Nanobody mutants against an Imm30 family immunity protein

The target was an Imm30 family immunity protein from Lysinibacillus: MHKIAEMLYKNRLLNSIEEFETFEATLAQVDLSNPALVYDLCLVFDDETECPEVMYGLIHCIEAFEWKDALKHVMLATPRMMENAAEWADTMHYRILNHHQSLIWYKEYLHTFEPNQKQPLIQLLQSISRGEPNRFKDKVDEIIGTYH

The starting nanobody, numbered sequentially along its chain, was: QVQLVESGGGLVQPGGSLRLSCAASGFKNFLFFFYNMGWFRQAPGQGLEAVAAIEGYRGGTYYADSVKGRFTISRDNSKNTLYLQMNSLRAEDTAVYYCAALRRGGLRGRPPEEYWGQGTLVTVSS

Predicted structure:
């Protein structure tokens, strides 16, 4: 894990003012020029954080990278996020599905992934579709309609 | 556990000023900083009216049209205290003023939170 992401990770639960101040100061130092960092940033999310407001700040940081490249790294990190950050993986995917260009790039990248990389993503998309079909069924079908 | 206690109300002449305070206690850790704070008022025989709000965490301020330019909301996160500076007071500002703290629900399983003070009376009269 990249050192800046490791510092964010150590402070991700935000249980004290010291953790909060360290996290915010570290996040402000993120260099947006290398989208490969996004993989490690995705691993910082945690469903048990005291301050989900700050985790939305991390989402905005990730979305500030060159987004087409960053999206690939979000997709690659998503299976690992499911260990401690399943709700944040859902939140990021809701944002992706609600943005048409992102949905197109997601479909394109998914076709290029190995079967063991695709399967967790397909399962996540199917779970989202079942949970909120009025919002997401058509969008999910657009992505995975060719993976029966 | 969470308590909001307003103070600073009283009788004042039209054109006068008052500063309301809301002391907050019982918040876990430093979490006061994340609550959206607001002042609400209720005149006799009237409904509850939002007066001013200040968002937590990188937040802005909002004012009712009736108080813009006369009232200023502020907060001191180190003292867990919300303020309302009320200038150029008018008879129609007479009301009980309530402090409120609100936090949006989180992801699945964190409910929204809402706390209210007991109110402080402001009377603007000659």
């Amino acid at each position: 894990m990249h050192k800046i992401a490791e510092m964010l990770y150590k402070n991700r639960l935000l249980n004290s003012i010291e953790e909060f101040e360290t996290f915010e100061a570290t996040l402000a130092q993120v260099d947006l020029s290398n989208p490969a960092l996004v993989y490690d940033l995705c691993l910082v999310f945690d469903d048990e954080t005291e301050c989900p407001e700050v985790m939305y700040g991390l989402i905005h940081c990730i979305e500030a990278f060159e987004w087409k490249d960053a999206l690939k790294h979000v997709m690659l990190a998503t299976p690992r996020m499911m260990e401690n950050a399943a709700e944040w993986a859902d939140t990021m995917h809701y944002r992706i599905l609600n943005h048409h260009q992102s949905l197109i790039w997601y479909k394109e990248y998914l076709h290029t992934f190995e079967p063991n990389q695709k399967q967790p993503l397909i399962q996540l998309l199917q779970s989202i579709s079942r949970g909120e079909p009025n919002r997401f069924k058509d969008k999910v079908d657009e992505i995975i309609g060719t993976y029966h | 556990q969470v308590q909001l206690v307003e103070s600073g109300g009283g009788l004042v002449q039209p054109g006068g000023s008052l500063r309301l305070s809301c002391a907050a206690s019982g918040f876990k850790n430093f979490l006061f900083f994340f609550y959206n704070m607001g002042w609400f008022r209720q005149a006799p025989g009237q409904g509850l009216e939002a007066v001013a709000a200040i968002e937590g965490y990188r937040g802005g301020t909002y004012y009712a049209d009736s108080v813009k330019g006369r009232f200023t909301i502020s907060r001191d996160n180190s003292k867990n205290t919300l303020y309302l500076q009320m200038n150029s007071l008018r008879a129609e500002d007479t009301a009980v003023y309530y402090c409120a703290a609100l936090r949006r629900g989180g992801l699945r399983g964190r409910p929204p939170e809402e706390y209210w003070g007991q109110g402080t009376l402001v009377t603007v009269s000659s």

All structures and outcomes here were computed, and none was tested by experiment.

The first mutant carried Tyr57→Arg in the binder's CDR2. The tyrosine lay against target Phe20, Glu24, Glu53 and Val54 and hydrogen-bonded to Glu24. Predicted binding was weaker, and the starting design remained the parent sequence. The mutant could not be placed reliably on the target. Despite the nearby glutamates, a positive charge was probably a poor substitute for a ring that covered nonpolar surface.

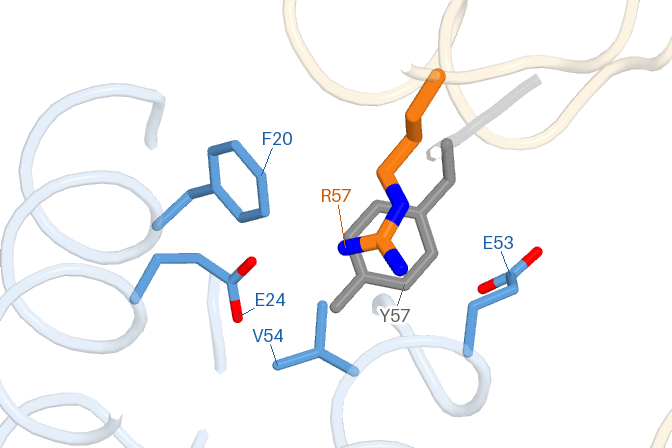
Tyr57→Arg is overlaid on the earlier pose, with the old side chain gray, the new one orange, and target Phe20, Glu24, Glu53 and Val54 blue. Only one of the repeated predictions is pictured each time, with dashes for its possible hydrogen bonds; the description keeps to bonds found in a majority of the models.

Lys28→Thr replaced a CDR1 lysine that formed a salt bridge with target Glu50. The mutation was expected to hurt and was dropped. No dependable pose emerged, but threonine is short and neutral, so loss of the charge pair was a plausible cause.

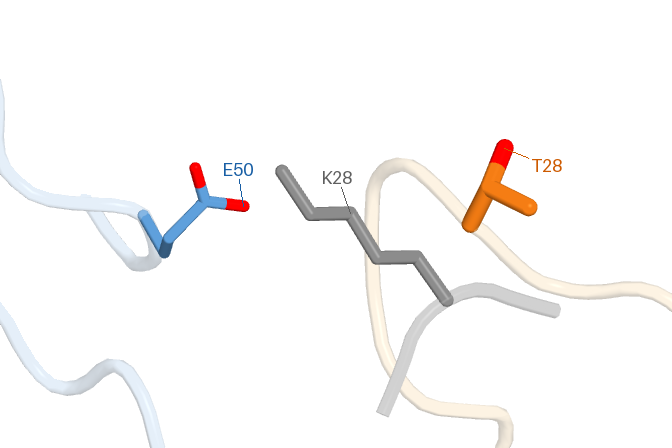
Lys28→Thr is overlaid on the earlier pose beside target Glu50.

Arg58→Lys and Leu107→His were made together. Binder Arg58, in CDR2, had no consistent target contact, while Leu107, in CDR3, rested on the target's helical Glu87 and Trp88. Predicted affinity was higher, and both mutations entered the parent sequence. Lys58 also lacked a steady partner. His107 kept the leucine's contacts, reached target Pro52 and hydrogen-bonded to Trp88, although binder Phe30 lost contact with target Cys51. A side chain able to both pack and hydrogen-bond may have suited this partly polar patch, but neither mutation was tested alone.

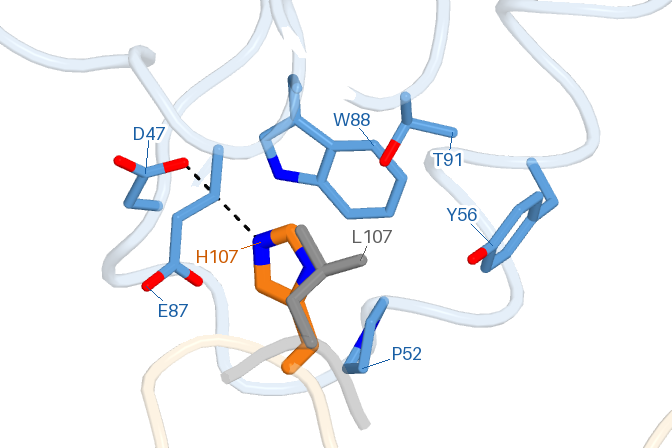
Leu107→His is shown with target Asp47, Pro52, Tyr56, Glu87, Trp88 and Thr91.

Phe34→Leu altered a CDR1 residue nestled among target Phe20, Cys51, Glu53 and Val54. Predicted binding was much weaker, so Phe34 stayed. The modelled complex was too uncertain to assign new contacts. Leucine is hydrophobic too, which suggested that the site depended on the size or flat shape of the phenyl ring.

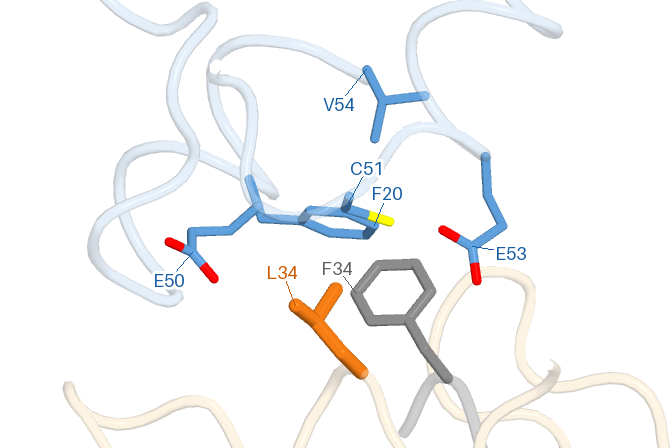
Phe34→Leu is shown with target Phe20, Glu50, Cys51, Glu53 and Val54.

The next mutant combined Leu31→Ala with His107→Leu. Leu31, in CDR1, only grazed target Glu50 and Cys51, whereas His107 touched Pro52, Glu87 and Trp88 and hydrogen-bonded to the tryptophan. The pair was expected to hurt substantially and was set aside. There was no trustworthy pose. Losing the histidine's hydrogen bond may have mattered, as may any support Leu31 gave its own loop, but the effects could not be separated.

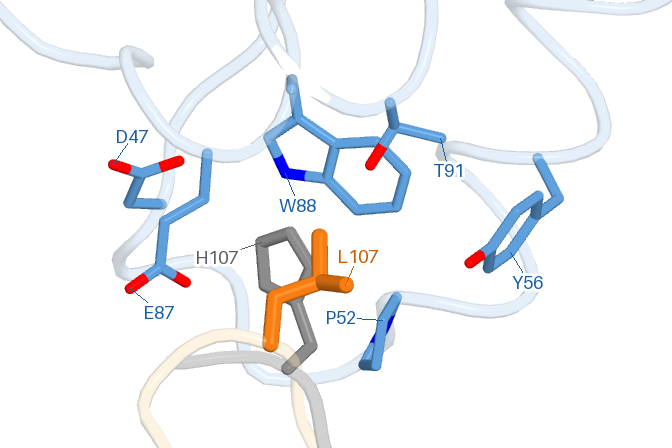
His107→Leu is shown among target residues including Pro52, Glu87 and Trp88.

Asn29→Arg in CDR1 came with Gly109→Asn in CDR3. Asn29 hydrogen-bonded to the backbone of target Asn15, and Gly109 lightly brushed target Glu87. Predicted affinity was lower, and neither was kept. The new side chains found no stable partners, and binder Lys28 lost its salt bridge with target Glu50. Either larger residue might have shifted a loop, giving up polar contacts without replacing them.

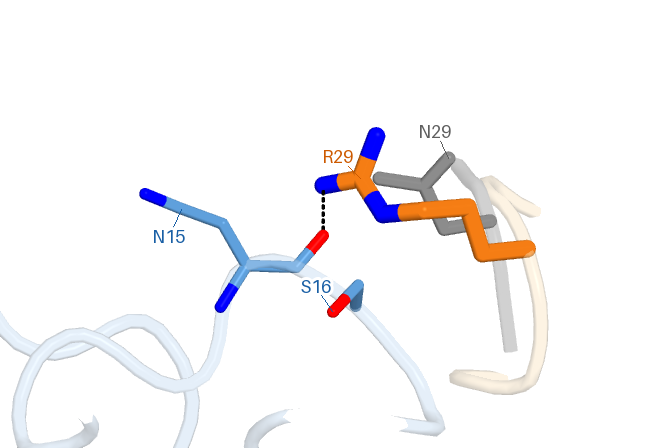
Asn29→Arg is shown beside target Asn15 and Ser16.

Phe34→Tyr was paired with Arg110→Leu. Binder Phe34 sat against target Phe20, Cys51, Glu53 and Val54, and Arg110, in CDR3, against target Pro52. This mutant had far weaker predicted binding, leaving the parent sequence unchanged. Its placement was uncertain. The added hydroxyl may have crowded a snug site, or removing a positive charge may have reduced attraction to the acidic target.

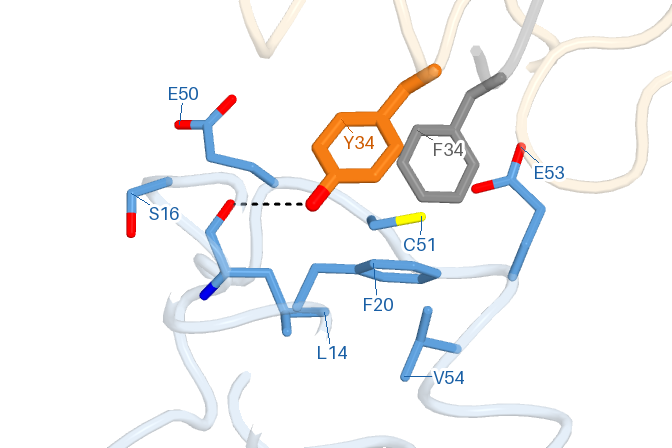
Phe34→Tyr is shown among target residues including Phe20, Cys51, Glu53 and Val54.

Tyr57→Val returned to the binder tyrosine that covered target Phe20, Glu53 and Val54 and hydrogen-bonded to Glu24. Predicted affinity was much lower, and the tyrosine was retained. No reliable contacts could be read, but valine has neither the reach nor the hydroxyl of tyrosine. Together with the arginine mutant, this suggested that neither a hydrogen-bond donor nor a small hydrophobic group could replace a ring with a polar tip.

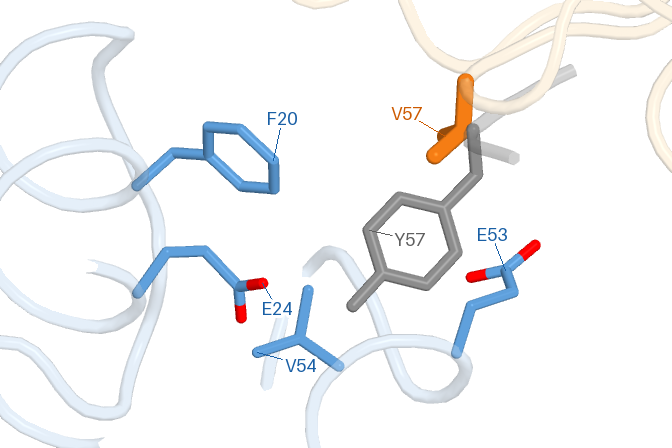
Tyr57→Val is shown with target Phe20, Glu24, Glu53 and Val54.

Arg103→Tyr and Arg110→Lys both fell in CDR3. Arg103 formed a salt bridge with target Glu53 and a hydrogen bond to the backbone of Glu50, while Arg110 leaned on target Pro52. Together they were expected to hurt greatly, and both arginines stayed. The mutant had no well-defined pose. Because lysine preserved the charge at 110, the lost charge at 103 seemed the likelier cause, though this pair could not establish that.

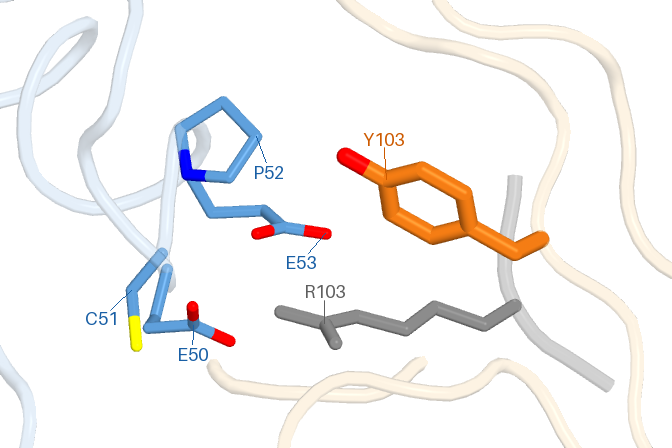
Arg103→Tyr is shown with target Glu50, Cys51, Pro52 and Glu53.

His107→Lys exchanged the binder histidine that contacted target Pro52, Glu87 and Trp88 and hydrogen-bonded to Trp88. Predicted binding was stronger, and this mutant became the parent sequence. Lys107 lay along target Asp47, Glu87 and Trp88 and hydrogen-bonded to Thr91. Elsewhere, binder Phe30 regained target Cys51, and binder Asn29 lost its hydrogen bond to Asn15. Lysine probably fitted because its long carbon chain could rest against the tryptophan while its amine supplied a hydrogen bond and a positive charge in acidic surroundings.

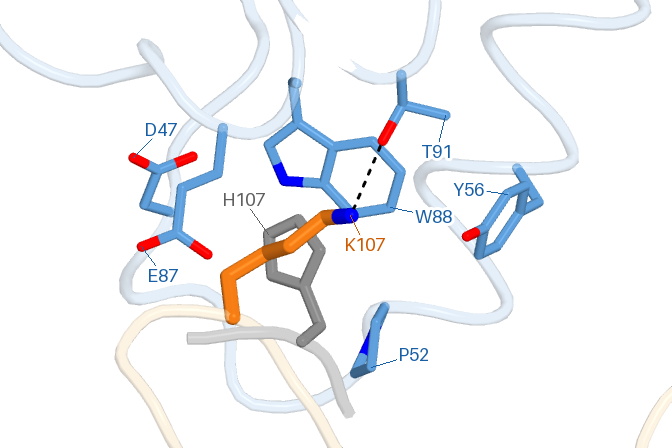
His107→Lys is shown with target Asp47, Pro52, Tyr56, Glu87, Trp88 and Thr91.

Gly106→Pro changed the adjacent CDR3 residue, which made only glancing contact with target Pro52. The result was lower predicted affinity, so the glycine remained. Pro106 settled against Pro52, but binder Lys107 lost its packing against target Asp47, Glu87 and Trp88. Proline's restricted backbone probably reshaped the loop, gaining a local contact at its neighbor's expense.

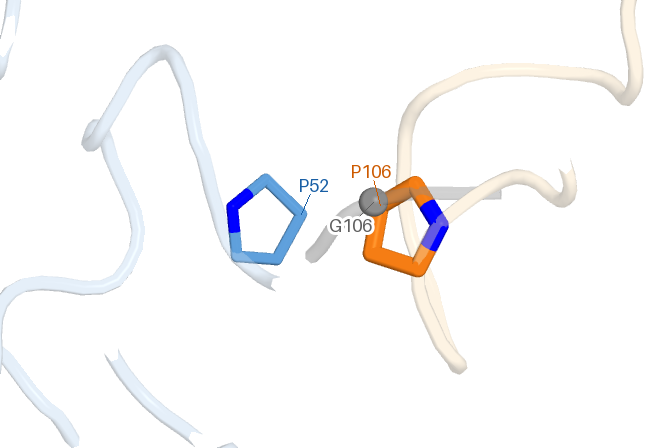
Gly106→Pro is shown beside target Pro52.

Lys107→Leu was then combined with Arg108→Pro. Binder Lys107 touched target Asp47, Glu87 and Trp88 and hydrogen-bonded to Thr91. In this parent sequence, binder Arg108 formed salt bridges with target Asp47 and Glu48 and a backbone hydrogen bond to Glu87. Predicted binding was weaker, and the pair was discarded. Leu107 had no persistent contact, and Pro108 touched only Glu87. Removing both positive charges beside an acidic loop was a likely reason, though the share of each was unclear.

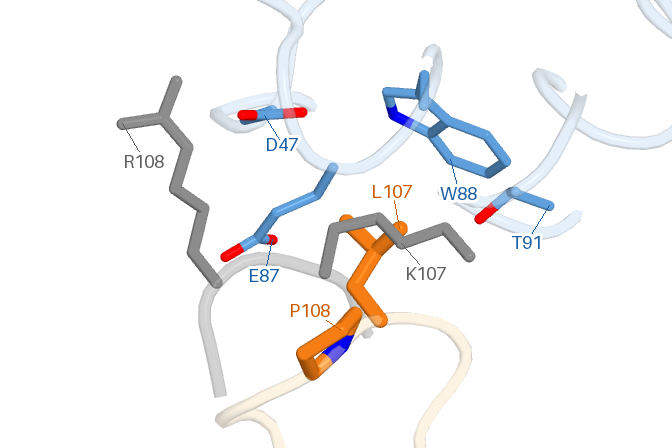
Lys107→Leu and Arg108→Pro are shown with target Asp47, Glu87, Trp88 and Thr91, with the old binder overlaid on the new pose.

Arg103→Asn, on its own, replaced the binder arginine that engaged target Glu53 and the backbone of Glu50. Predicted affinity was far lower, and Arg103 was kept. Asn103 made no lasting contact. Binder Arg104 took over both interactions, while binder Lys107 lost its contacts with target Asp47, Glu87 and Thr91. Recruiting the neighboring arginine apparently pulled CDR3 out of position, suggesting that Arg103 also held the loop in register.

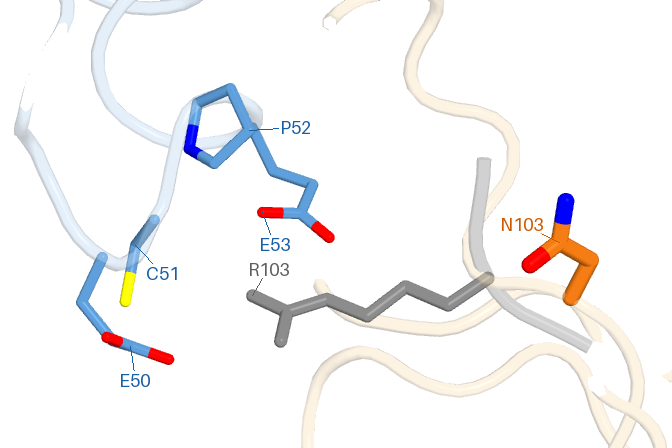
Arg103→Asn is shown with target Glu50, Cys51, Pro52 and Glu53.

Lys107→Leu was next tried alone, replacing the binder lysine that lay along target Asp47, Glu87 and Trp88 and hydrogen-bonded to Thr91. It was expected to hurt severely and was not adopted. Leu107 touched only Trp88, and binder Arg108 lost its salt bridges with target Asp47 and Glu48, so the lysine may have helped position its neighbor. The contacts did not explain why the penalty had been smaller with Pro108 present.

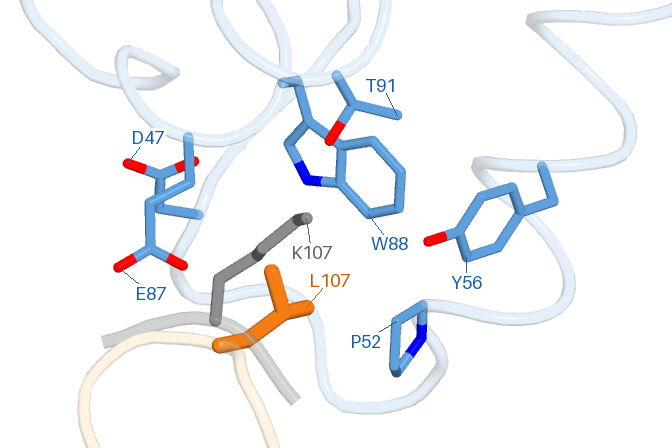
Lys107→Leu is shown with target Asp47, Pro52, Tyr56, Glu87, Trp88 and Thr91.

Phe33→Arg changed a CDR1 residue whose only partner was target Phe20. Predicted binding was stronger, and Arg33 joined the parent sequence. The arginine also rested against Phe20 and formed no new salt bridge, so the contacts did not account for the gain. Added positive charge near an acidic target was one possible explanation.

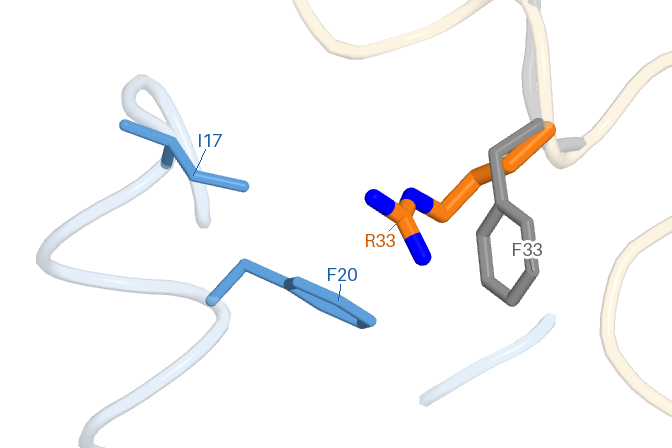
Phe33→Arg is shown beside target Ile17 and Phe20.

With Arg33 in place, Lys107→Leu was made again. The binder lysine still contacted target Asp47, Glu87 and Trp88 and hydrogen-bonded to Thr91. Predicted affinity was lower, and Lys107 stayed. This time leucine preserved the packing, though not the hydrogen bond, and binder Arg108 lost its close packing against target Asp47. As with the other mutants at 107, nonpolar contact alone seemed to offer less than contact combined with a polar group.

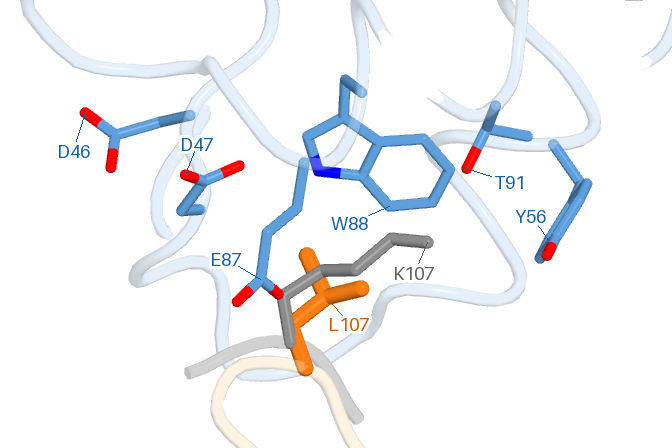
Lys107→Leu is shown with target Asp46, Asp47, Tyr56, Glu87, Trp88 and Thr91.

The best design overall carried Phe33→Arg, Arg58→Lys and Leu107→Lys relative to the start. Its predicted binding was much stronger than the starting design's, and its interface was modelled with confidence.

Its sequence was: QVQLVESGGGLVQPGGSLRLSCAASGFKNFLFRFYNMGWFRQAPGQGLEAVAAIEGYKGGTYYADSVKGRFTISRDNSKNTLYLQMNSLRAEDTAVYYCAALRRGGKRGRPPEEYWGQGTLVTVSS

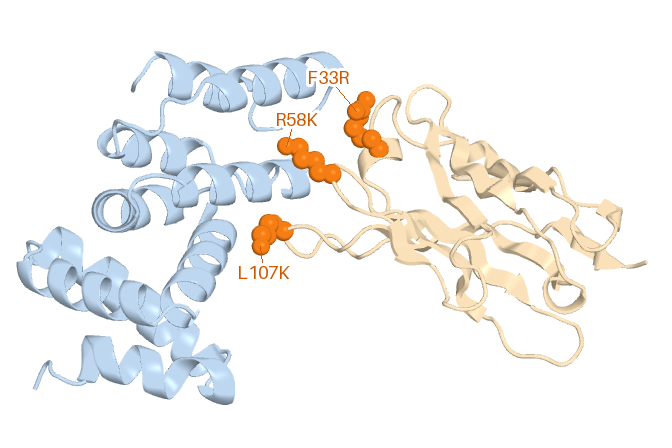
The whole final complex is shown with the target pale blue, the binder pale orange and the side chains that differ from the start as orange spheres.

The predictions favored a binder that brought aromatic rings to the helical patch around target Phe20 and Val54, and positive side chains to the acidic residues beside it. On the binder, Phe34 and Tyr57 carried the aromatic contact, with the tyrosine also hydrogen-bonding to target Glu24. Binder Phe30 shared that patch but was never mutated, and arginine was preferred to phenylalanine at position 33. The favored charged pairings were binder Lys28 with target Glu50, Arg103 with Glu53, and Arg108 with Asp47 and Glu48, although Arg108 was never changed alone. Binder position 107 did best with a side chain that could both lie against target Trp88 and form a hydrogen bond, with lysine ahead of histidine and leucine.

The predictions disfavored smaller aliphatic residues at binder positions 34 and 57, short neutral residues at 28 and 103, leucine at 107 and proline at 106. Mutations at 29, 31, 109 and 110, like Tyr34, were disfavored only in pairs, leaving their individual effects open. Extra positive charge was no general remedy, since arginine in place of Tyr57 was expected to hurt even with target glutamates close by.